# Tuning a minibinder against the kibra C2 domain

The starting design is a 71-residue minibinder that lays its first and third helices across strands and neighboring loops of its target, the C2 domain of the protein kibra from Drosophila yakuba. All structures and binding outcomes here are computed predictions, with no measurements behind them.

Target sequence: ELAQVQIGLKYLKQEGVLVVSLERANNLLALWTASADNSQVYLRAALLPNSLTSIRTKALGDFQKPVFNDTFAVPITLDKLLTKSLQVTVVTMTGQKEEIIGTVQISMAEFNPEDSTLKWY

Starting design: SAIIERAFRIATEVALRNGVTPKVIEDSRREAARIGEGYARPPASREEGEEMIFNAANDFLQLFKDRQANQ

Structure prediction before any mutation:
């Protein structure tokens, strides 16, 4: 079974804002060979290249079906957005140690600002 | 300031679309004003101004979401 993350994208044209929703994930243990005991997972998102500040979800102890439901506002003009890619990174925390176990890169070049999407990646 | 006002407007719009009630936003104004004081400085560059709007908007949005969850 594949590891997946559910990401929502919506552009607010009047405000010039991309709304990024990091909703949930499935089967994240498929990305990770270490024991998940006493570990947490979160998602991090940034628009590349030249990202402002990366945004992260809360950390959760569920690696099978974590539900983050975190939403972020990214002020950006549509012209600039279309030159970027959204990178979402799966990060584990064990104590103070963090490890990147997966990455999704979504090109915004064909993003349709008239559509609101919620997709698994 | 224009940065704080824009950031607050953005956060409000996003919060309302994500189930935060107008009551929660209104009840959050005092704490939002305290958050805004951290951004009450002129930006050193256009890029810093954009960063300040980004960070302030998401600080406000997080405040609104946290208050909504504690209703």
């Amino acid at each position: 079974e594949l590891a997946q993350v559910q990401i929502g994208l919506k552009y607010l044209k009047q405000e010039g804002v991309l709304v990024v929703s990091l909703e949930r994930a499935n089967n994240l243990l498929a990305l990770w060979t270490a024991s998940a005991d006493n570990s947490q997972v979160y998602l991090r998102a940034a628009l590349l290249p030249n990202s402002l500040t990366s945004i992260r979800t809360k950390a959760l102890g569920d690696f099978q079906k974590p539900v983050f439901n975190d939403t972020f506002a990214v002020p950006i003009t549509l012209d600039k957005l279309l030159t970027k890619s959204l990178q979402v990174t799966v990060v584990t925390m064990t104590g103070q140690k963090e490890e990147i176990i997966g990455t999704v890169q979504i090109s915004m070049a064909e993003f349709n600002p008239e559509d609101s999407t919620l997709k698994w990646y | 300031s224009a940065i704080i006002e824009r950031a607050f407007r953005i956060a409000t719009e996003v919060a309302l679309r994500n189930g935060v009630t107008p009551k929660v936003i209104e009840d959050s104004r005092r704490e939002a004003a305290r958050i805004g004081e951290g951004y009450a400085r002129p930006p050193a560059s256009r890029e810093e101004g954009e960063e300040m709007i980004f960070n302030a908007a998401n600080d406000f949005l997080q405040l609104f979401k946290d208050r909504q969850a504690n209703q």

On binder helix 1, Arg6 and Arg9 meet target Glu15, while Ile10, Val14 and Arg17 cover a hydrophobic patch formed by target Leu12, Val17, Val19 and Pro75. On helix 3, Phe54 nestles among target Thr53, Ile55, Val74 and Pro75. Farther along, Asn58 hydrogen-bonds to the backbone of target Ala73, Leu61 rests on target Phe72, and Lys65 forms a salt bridge with target Asp70.

Each round alters the baseline, the best design so far, and is compared with it.

## Leu61 to Tyr

Is the Leu61 to Tyr variant a predicted improvement over the baseline for binding the target? No, it's a large step backward.

Leu61 lies against target Phe72, and with tyrosine there the binder cannot be placed reliably. The longer, polar-tipped ring may not fit where helix meets strand.

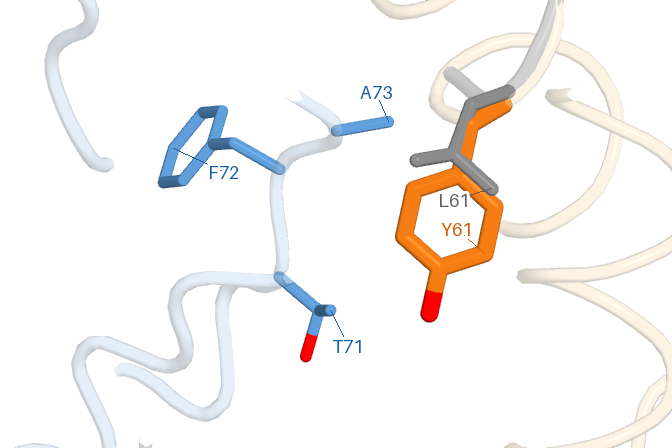
Binder Leu61 to Tyr, with the old side chain gray, the new one orange, and target Thr71, Phe72 and Ala73 blue. Dashes in these pictures mark polar contacts in a single prediction; the description keeps to bonds found in a majority of the models.

## Leu61 to Val

What is the expected binding outcome of changing Leu61 to Val? Probably diminished binding.

Again no dependable pose emerges. Valine is hydrophobic but shorter than leucine and less comfortable in a helix, so it may fall short of target Phe72. Alongside the tyrosine result, this suggests that shape matters here.

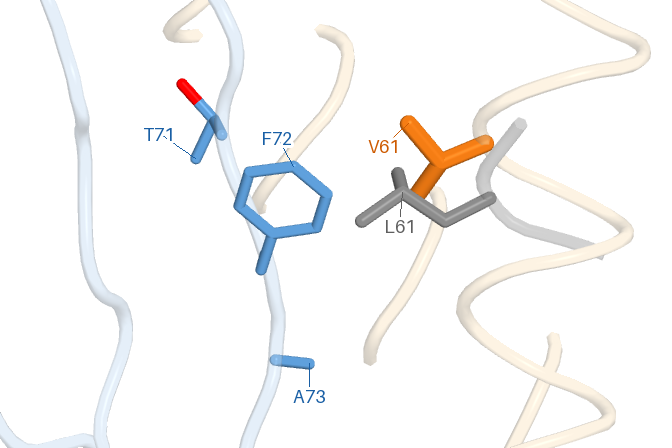
Binder Leu61 to Val, beside target Thr71, Phe72 and Ala73.

## Asn58 to Trp

True or false: with Asn58 changed to Trp, the binder is predicted to bind less well than the baseline. True, and by a wide margin.

Asn58 sits against target Ala73 and hydrogen-bonds to its backbone. The variant's placement is uncertain, but a bulky indole probably cannot reproduce that bond so close to the strand.

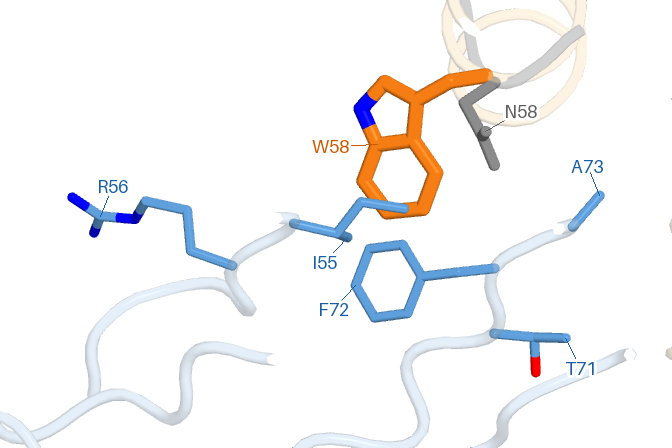
Binder Asn58 to Trp, overlaid on the baseline pose near target Ile55, Phe72 and Ala73.

## Phe54 to Trp and Leu61 to Val

Does changing Phe54 to Trp and Leu61 to Val improve predicted binding? No, it's a major step backward.

Both original residues press on the target, and the variant finds no convincing position. Valine alone costs less, which suggests that tryptophan adds harm, perhaps by crowding target Val74 and Pro75.

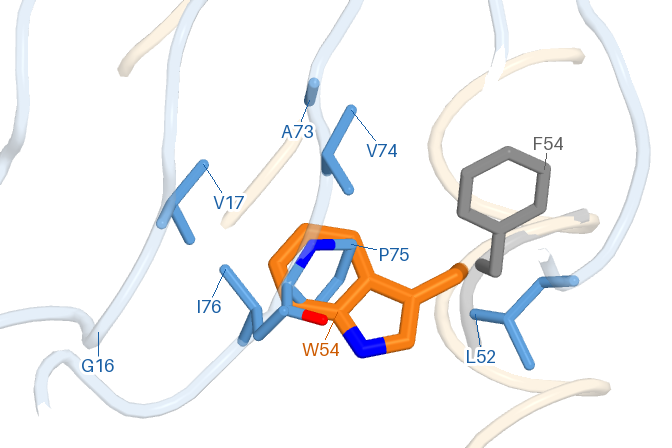
Binder Phe54 to Trp, overlaid on the baseline pose near target Val17, Leu52, Val74 and Pro75.

## Arg30 to Lys

What should changing Arg30 to Lys do to binding? It is expected to stay about the same.

Neither side chain at this helix 2 position keeps in touch with the target. Elsewhere, binder Glu50 gains a salt bridge to target Lys80 and binder Ile53 settles against target Pro75, with no evident benefit.

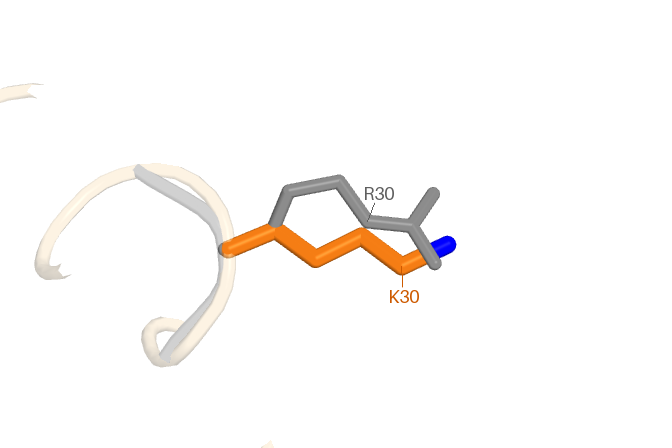
Binder Arg30 to Lys, with no target residue near enough to draw.

## Ile53 to Leu

True or false: with Ile53 changed to Leu, modelled binding falls below the baseline's. False; it is predicted to be far better.

On helix 3, isoleucine only grazes target Pro75, whereas leucine rests against it. Branching farther from the backbone may suit both the helix and the proline ring. Binder Glu50 also pairs with target Lys80. Similar contacts appear without benefit in the previous round, so they do not fully explain the gain. Leu53 joins the baseline.

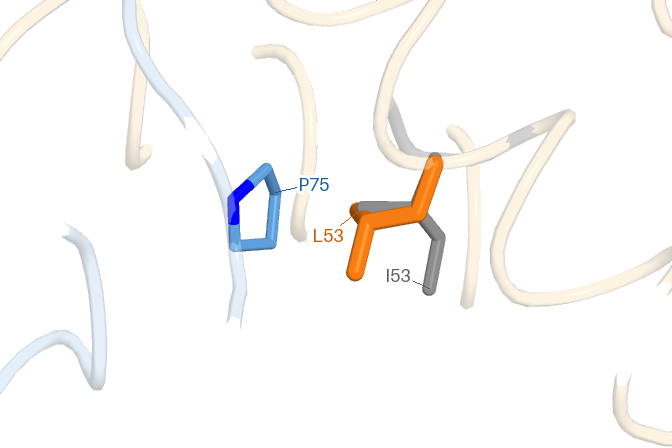
Binder Ile53 to Leu, beside target Pro75.

## Phe54 to Tyr

Is the Phe54 to Tyr variant expected to bind better than the baseline? No, it's much worse.

Tyrosine still meets target Thr53, Val74 and Pro75 but loses Ile55. Binder Glu13 also parts from target Glu15, and binder Glu51 from target Thr53. The added hydroxyl may be hard to accommodate in this largely nonpolar site, nudging the binder aside.

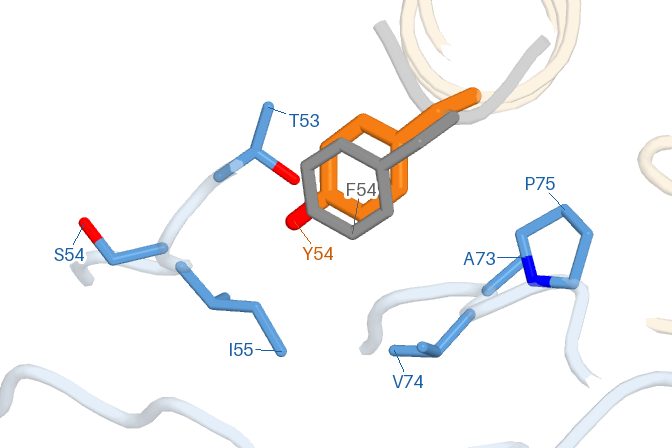
Binder Phe54 to Tyr, among target Thr53, Ile55, Val74 and Pro75.

## Asn18 to Leu

What is the predicted outcome of changing Asn18 to Leu? Probably improved binding.

Asn18, on helix 1, only brushes target Thr71, while leucine makes fuller contact. It plausibly covers the threonine's methyl group and extends the helix's hydrophobic face. Leu18 is carried forward.

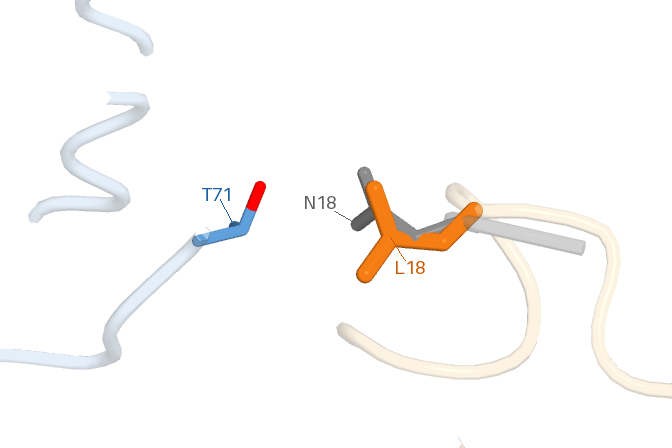
Binder Asn18 to Leu, beside target Thr71.

## Glu51 to Thr and Leu61 to Tyr

True or false: changing Glu51 to Thr and Leu61 to Tyr weakens predicted binding. True, it weakens it greatly.

In the baseline, Glu51 touches target Thr53 and Leu61 touches target Phe72. The variant has no trustworthy pose to compare. Tyr61 is the likely culprit, given its effect alone, but the share of Thr51 cannot be separated.

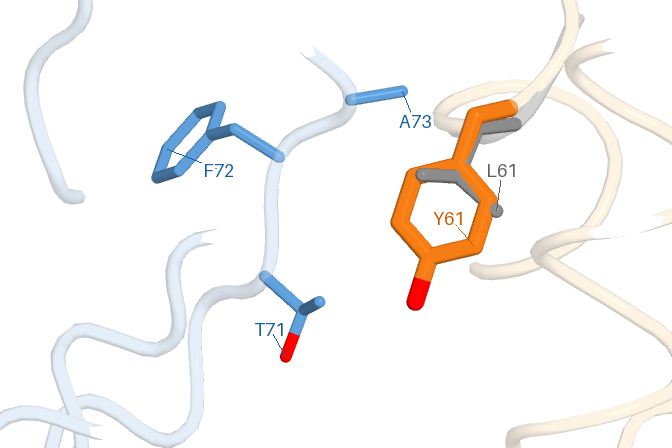
Binder Leu61 to Tyr, near target Thr71, Phe72 and Ala73.

## Glu13 to Val and Arg17 to Leu

Is the variant with Glu13 to Val and Arg17 to Leu an improvement in predicted binding? Yes, it's an improvement.

Both original helix 1 residues face a like charge: Glu13 is close to target Glu15, and Arg17 to target Lys10. Val13 keeps the contact with target Glu15, while Leu17 leaves target Lys10 and stays on target Leu12. Relief of repulsion is a reasonable explanation, though neither change is tested alone. Both enter the baseline.

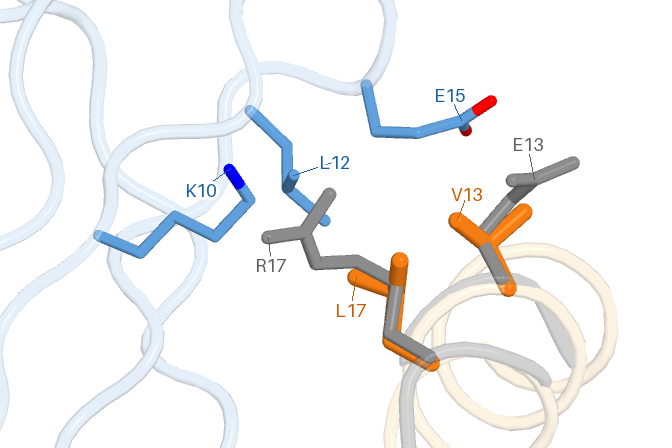
Binder Arg17 to Leu and Glu13 to Val, with target Lys10, Leu12 and Glu15.

## Leu18 to Val

How is binding expected to respond to changing Leu18 to Val? It is probably unchanged.

Valine also reaches target Thr71, although binder Leu17 slips off target Leu12. Position 18 seems to accept either aliphatic side chain, and the baseline keeps leucine.

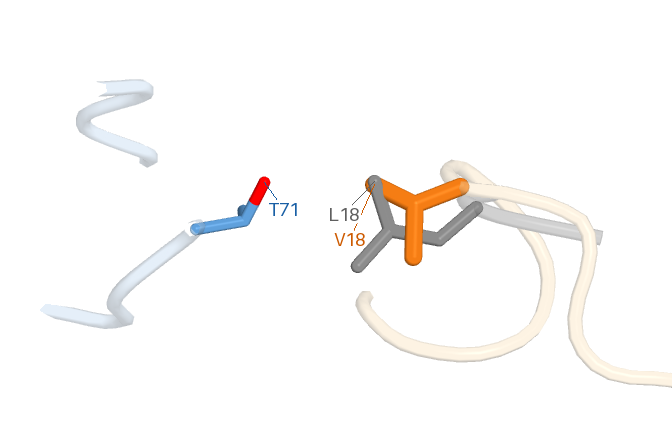
Binder Leu18 to Val, beside target Thr71.

## Glu50 to Ile

True or false: with Glu50 changed to Ile, the binder no longer matches the baseline. False; it is predicted to bind about as well.

This helix 3 position trades a salt bridge with target Lys80 for nonpolar contact with target Leu52, and binder Ile10 loses touch with target Pro75. These effects may cancel, or each may be small. Glu50 stays.

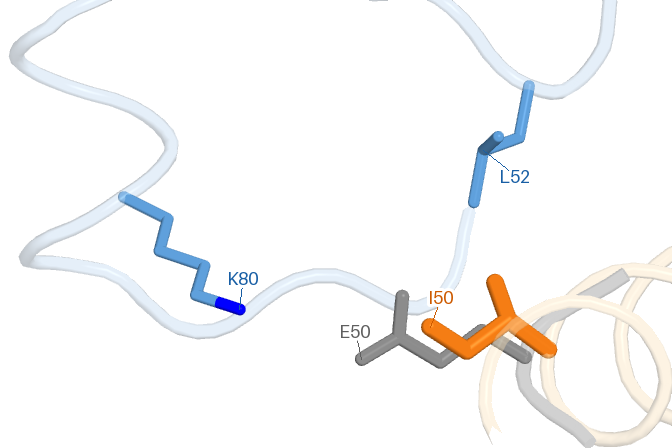
Binder Glu50 to Ile, with target Leu52 and Lys80.

## Pro42 to Lys

Does changing Pro42 to Lys improve on the baseline's computed binding? No, it's on par.

This position lies in a binder loop, where neither residue makes lasting contact with the target. That probably explains the indifference, and Pro42 remains.

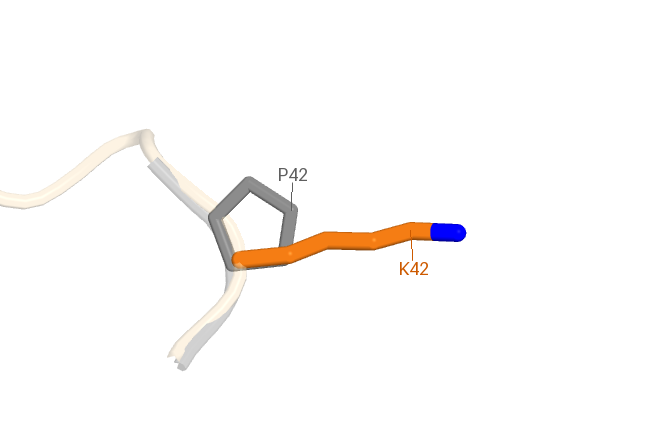
Binder Pro42 to Lys, with no target residue close enough to show.

## Ile10 to Asn and Glu51 to Asn

What is the expected outcome of changing Ile10 to Asn and Glu51 to Asn? Probably diminished binding.

Ile10 lies against target Val17 and Pro75, but Asn10 only skims them and target Glu15. Asn51 preserves the contact with target Thr53. Lost hydrophobic packing at position 10 is the likelier cause, though the changes are not tested separately.

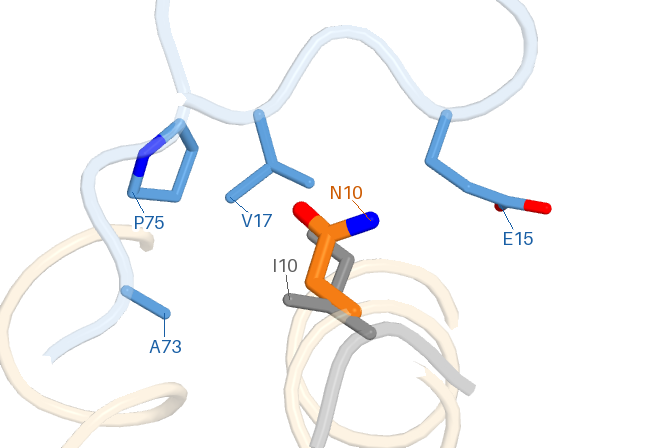
Binder Ile10 to Asn, with target Glu15, Val17, Ala73 and Pro75.

## Arg9 to Asp

True or false: changing Arg9 to Asp lowers predicted binding. False; it holds about level.

In the current baseline, Arg9 makes only glancing contact with target Glu15, and aspartate has no consistent partner. The position seems peripheral enough to tolerate a charge reversal. Arg9 is retained.

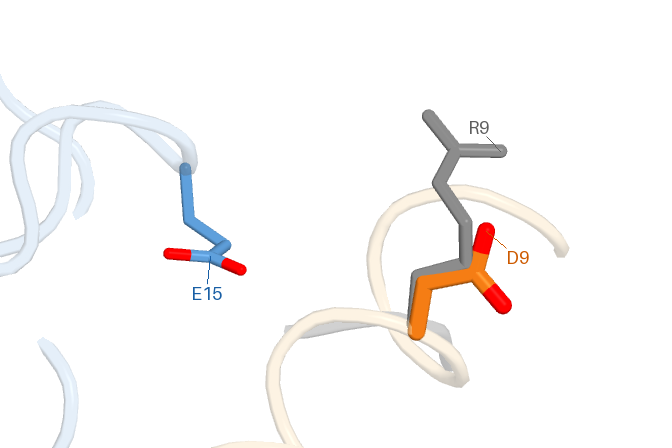
Binder Arg9 to Asp, near target Glu15.

## Glu51 to Tyr and Leu61 to Tyr

Is the variant with Glu51 to Tyr and Leu61 to Tyr a predicted improvement? No, it's a long step backward.

Position 51 gives up target Thr53 for a faint touch on Leu52, and position 61 shifts from target Phe72 to Thr71. Binder Lys65, which in the baseline hydrogen-bonds to the target backbone at Thr71, moves that bond to Asn69. Binder Ile10 loses target Pro75, and binder Leu17 loses target Leu12.

Both helices appear disturbed. Every variant with Tyr61 fares badly, though Tyr51 may contribute here.

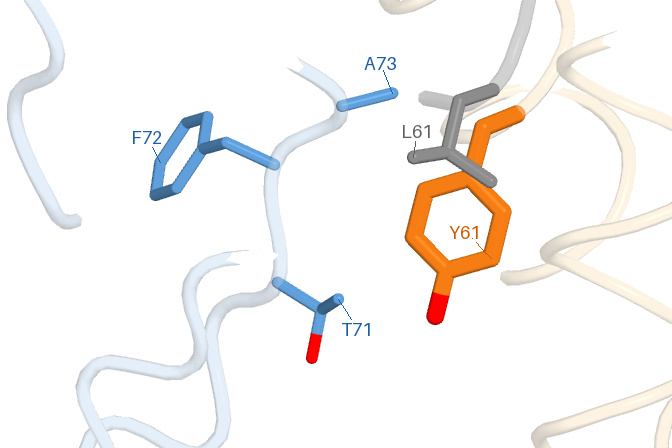
Binder Leu61 to Tyr, alongside target Thr71, Phe72 and Ala73.

## Arg9 to Tyr

What is the predicted effect of changing Arg9 to Tyr? Probably unchanged binding.

Tyrosine lies against target Glu15 and hydrogen-bonds to it, where arginine hardly reaches. Binder Asn58 also gains contact with target Phe72. These additions bring no clear benefit, perhaps because an exposed hydrogen bond competes with water. The change is not kept.

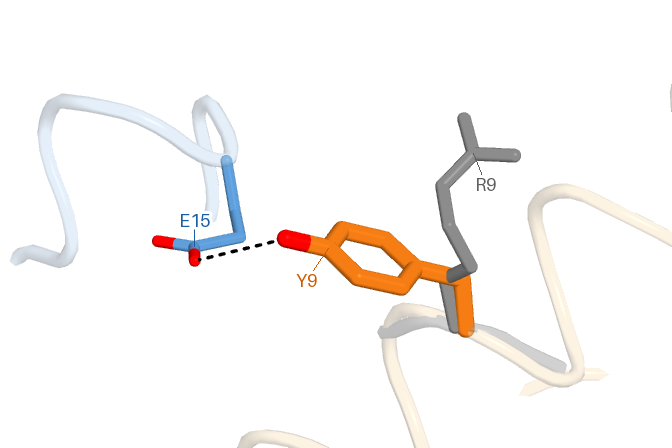
Binder Arg9 to Tyr, beside target Glu15.

## Glu47 to Asp

True or false: with Glu47 changed to Asp, the binder falls behind the baseline. False; it is expected to bind about as well.

Both acidic side chains on helix 3 rest against target Leu52, so the extra length seems to matter little. Glu47 stays.

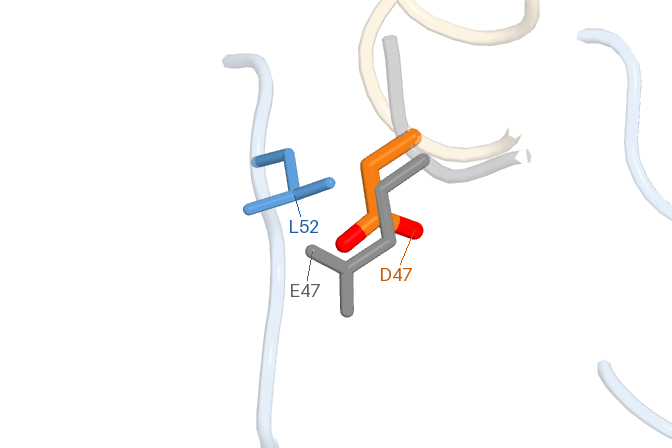
Binder Glu47 to Asp, beside target Leu52.

## The best design

The best design in the series carries Glu13 to Val, Arg17 to Leu, Asn18 to Leu and Ile53 to Leu. It is predicted to bind far better than the start, and its interface is modelled with confidence.

Final design: SAIIERAFRIATVVALLLGVTPKVIEDSRREAARIGEGYARPPASREEGEEMLFNAANDFLQLFKDRQANQ

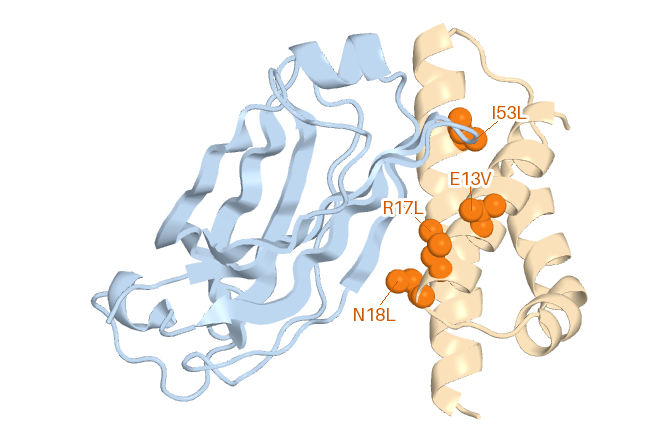
The final complex, with the target pale blue, the binder pale orange, and side chains that differ from the start as orange spheres.

## What this target wants from a binder

The predictions favor a closely fitted helix 3: Leu53 on target Pro75, Phe54 among target Thr53, Ile55, Val74 and Pro75, a compact Asn58 bonding to the backbone of target Ala73, and Leu61 on target Phe72.

On helix 1 they favor an aliphatic face, with Ile10 over target Val17 and Pro75, and leucine or valine at position 18 against target Thr71. Val13 and Leu17, taken together, are preferred to charges matching those of target Glu15 and Lys10. Binder Arg6, Val14 and Lys65 also contact the target, but their importance is untested.

The predictions disfavor larger aromatics at binder positions 54, 58 and 61, the shorter valine at 61, and probably a small polar residue at 10. The changes tried at binder positions 9, 30, 42, 47 and 50 make little difference, even when a hydrogen bond is added or a salt bridge removed. Predicted gains go with nonpolar side chains that fit the target's surface without crowding it.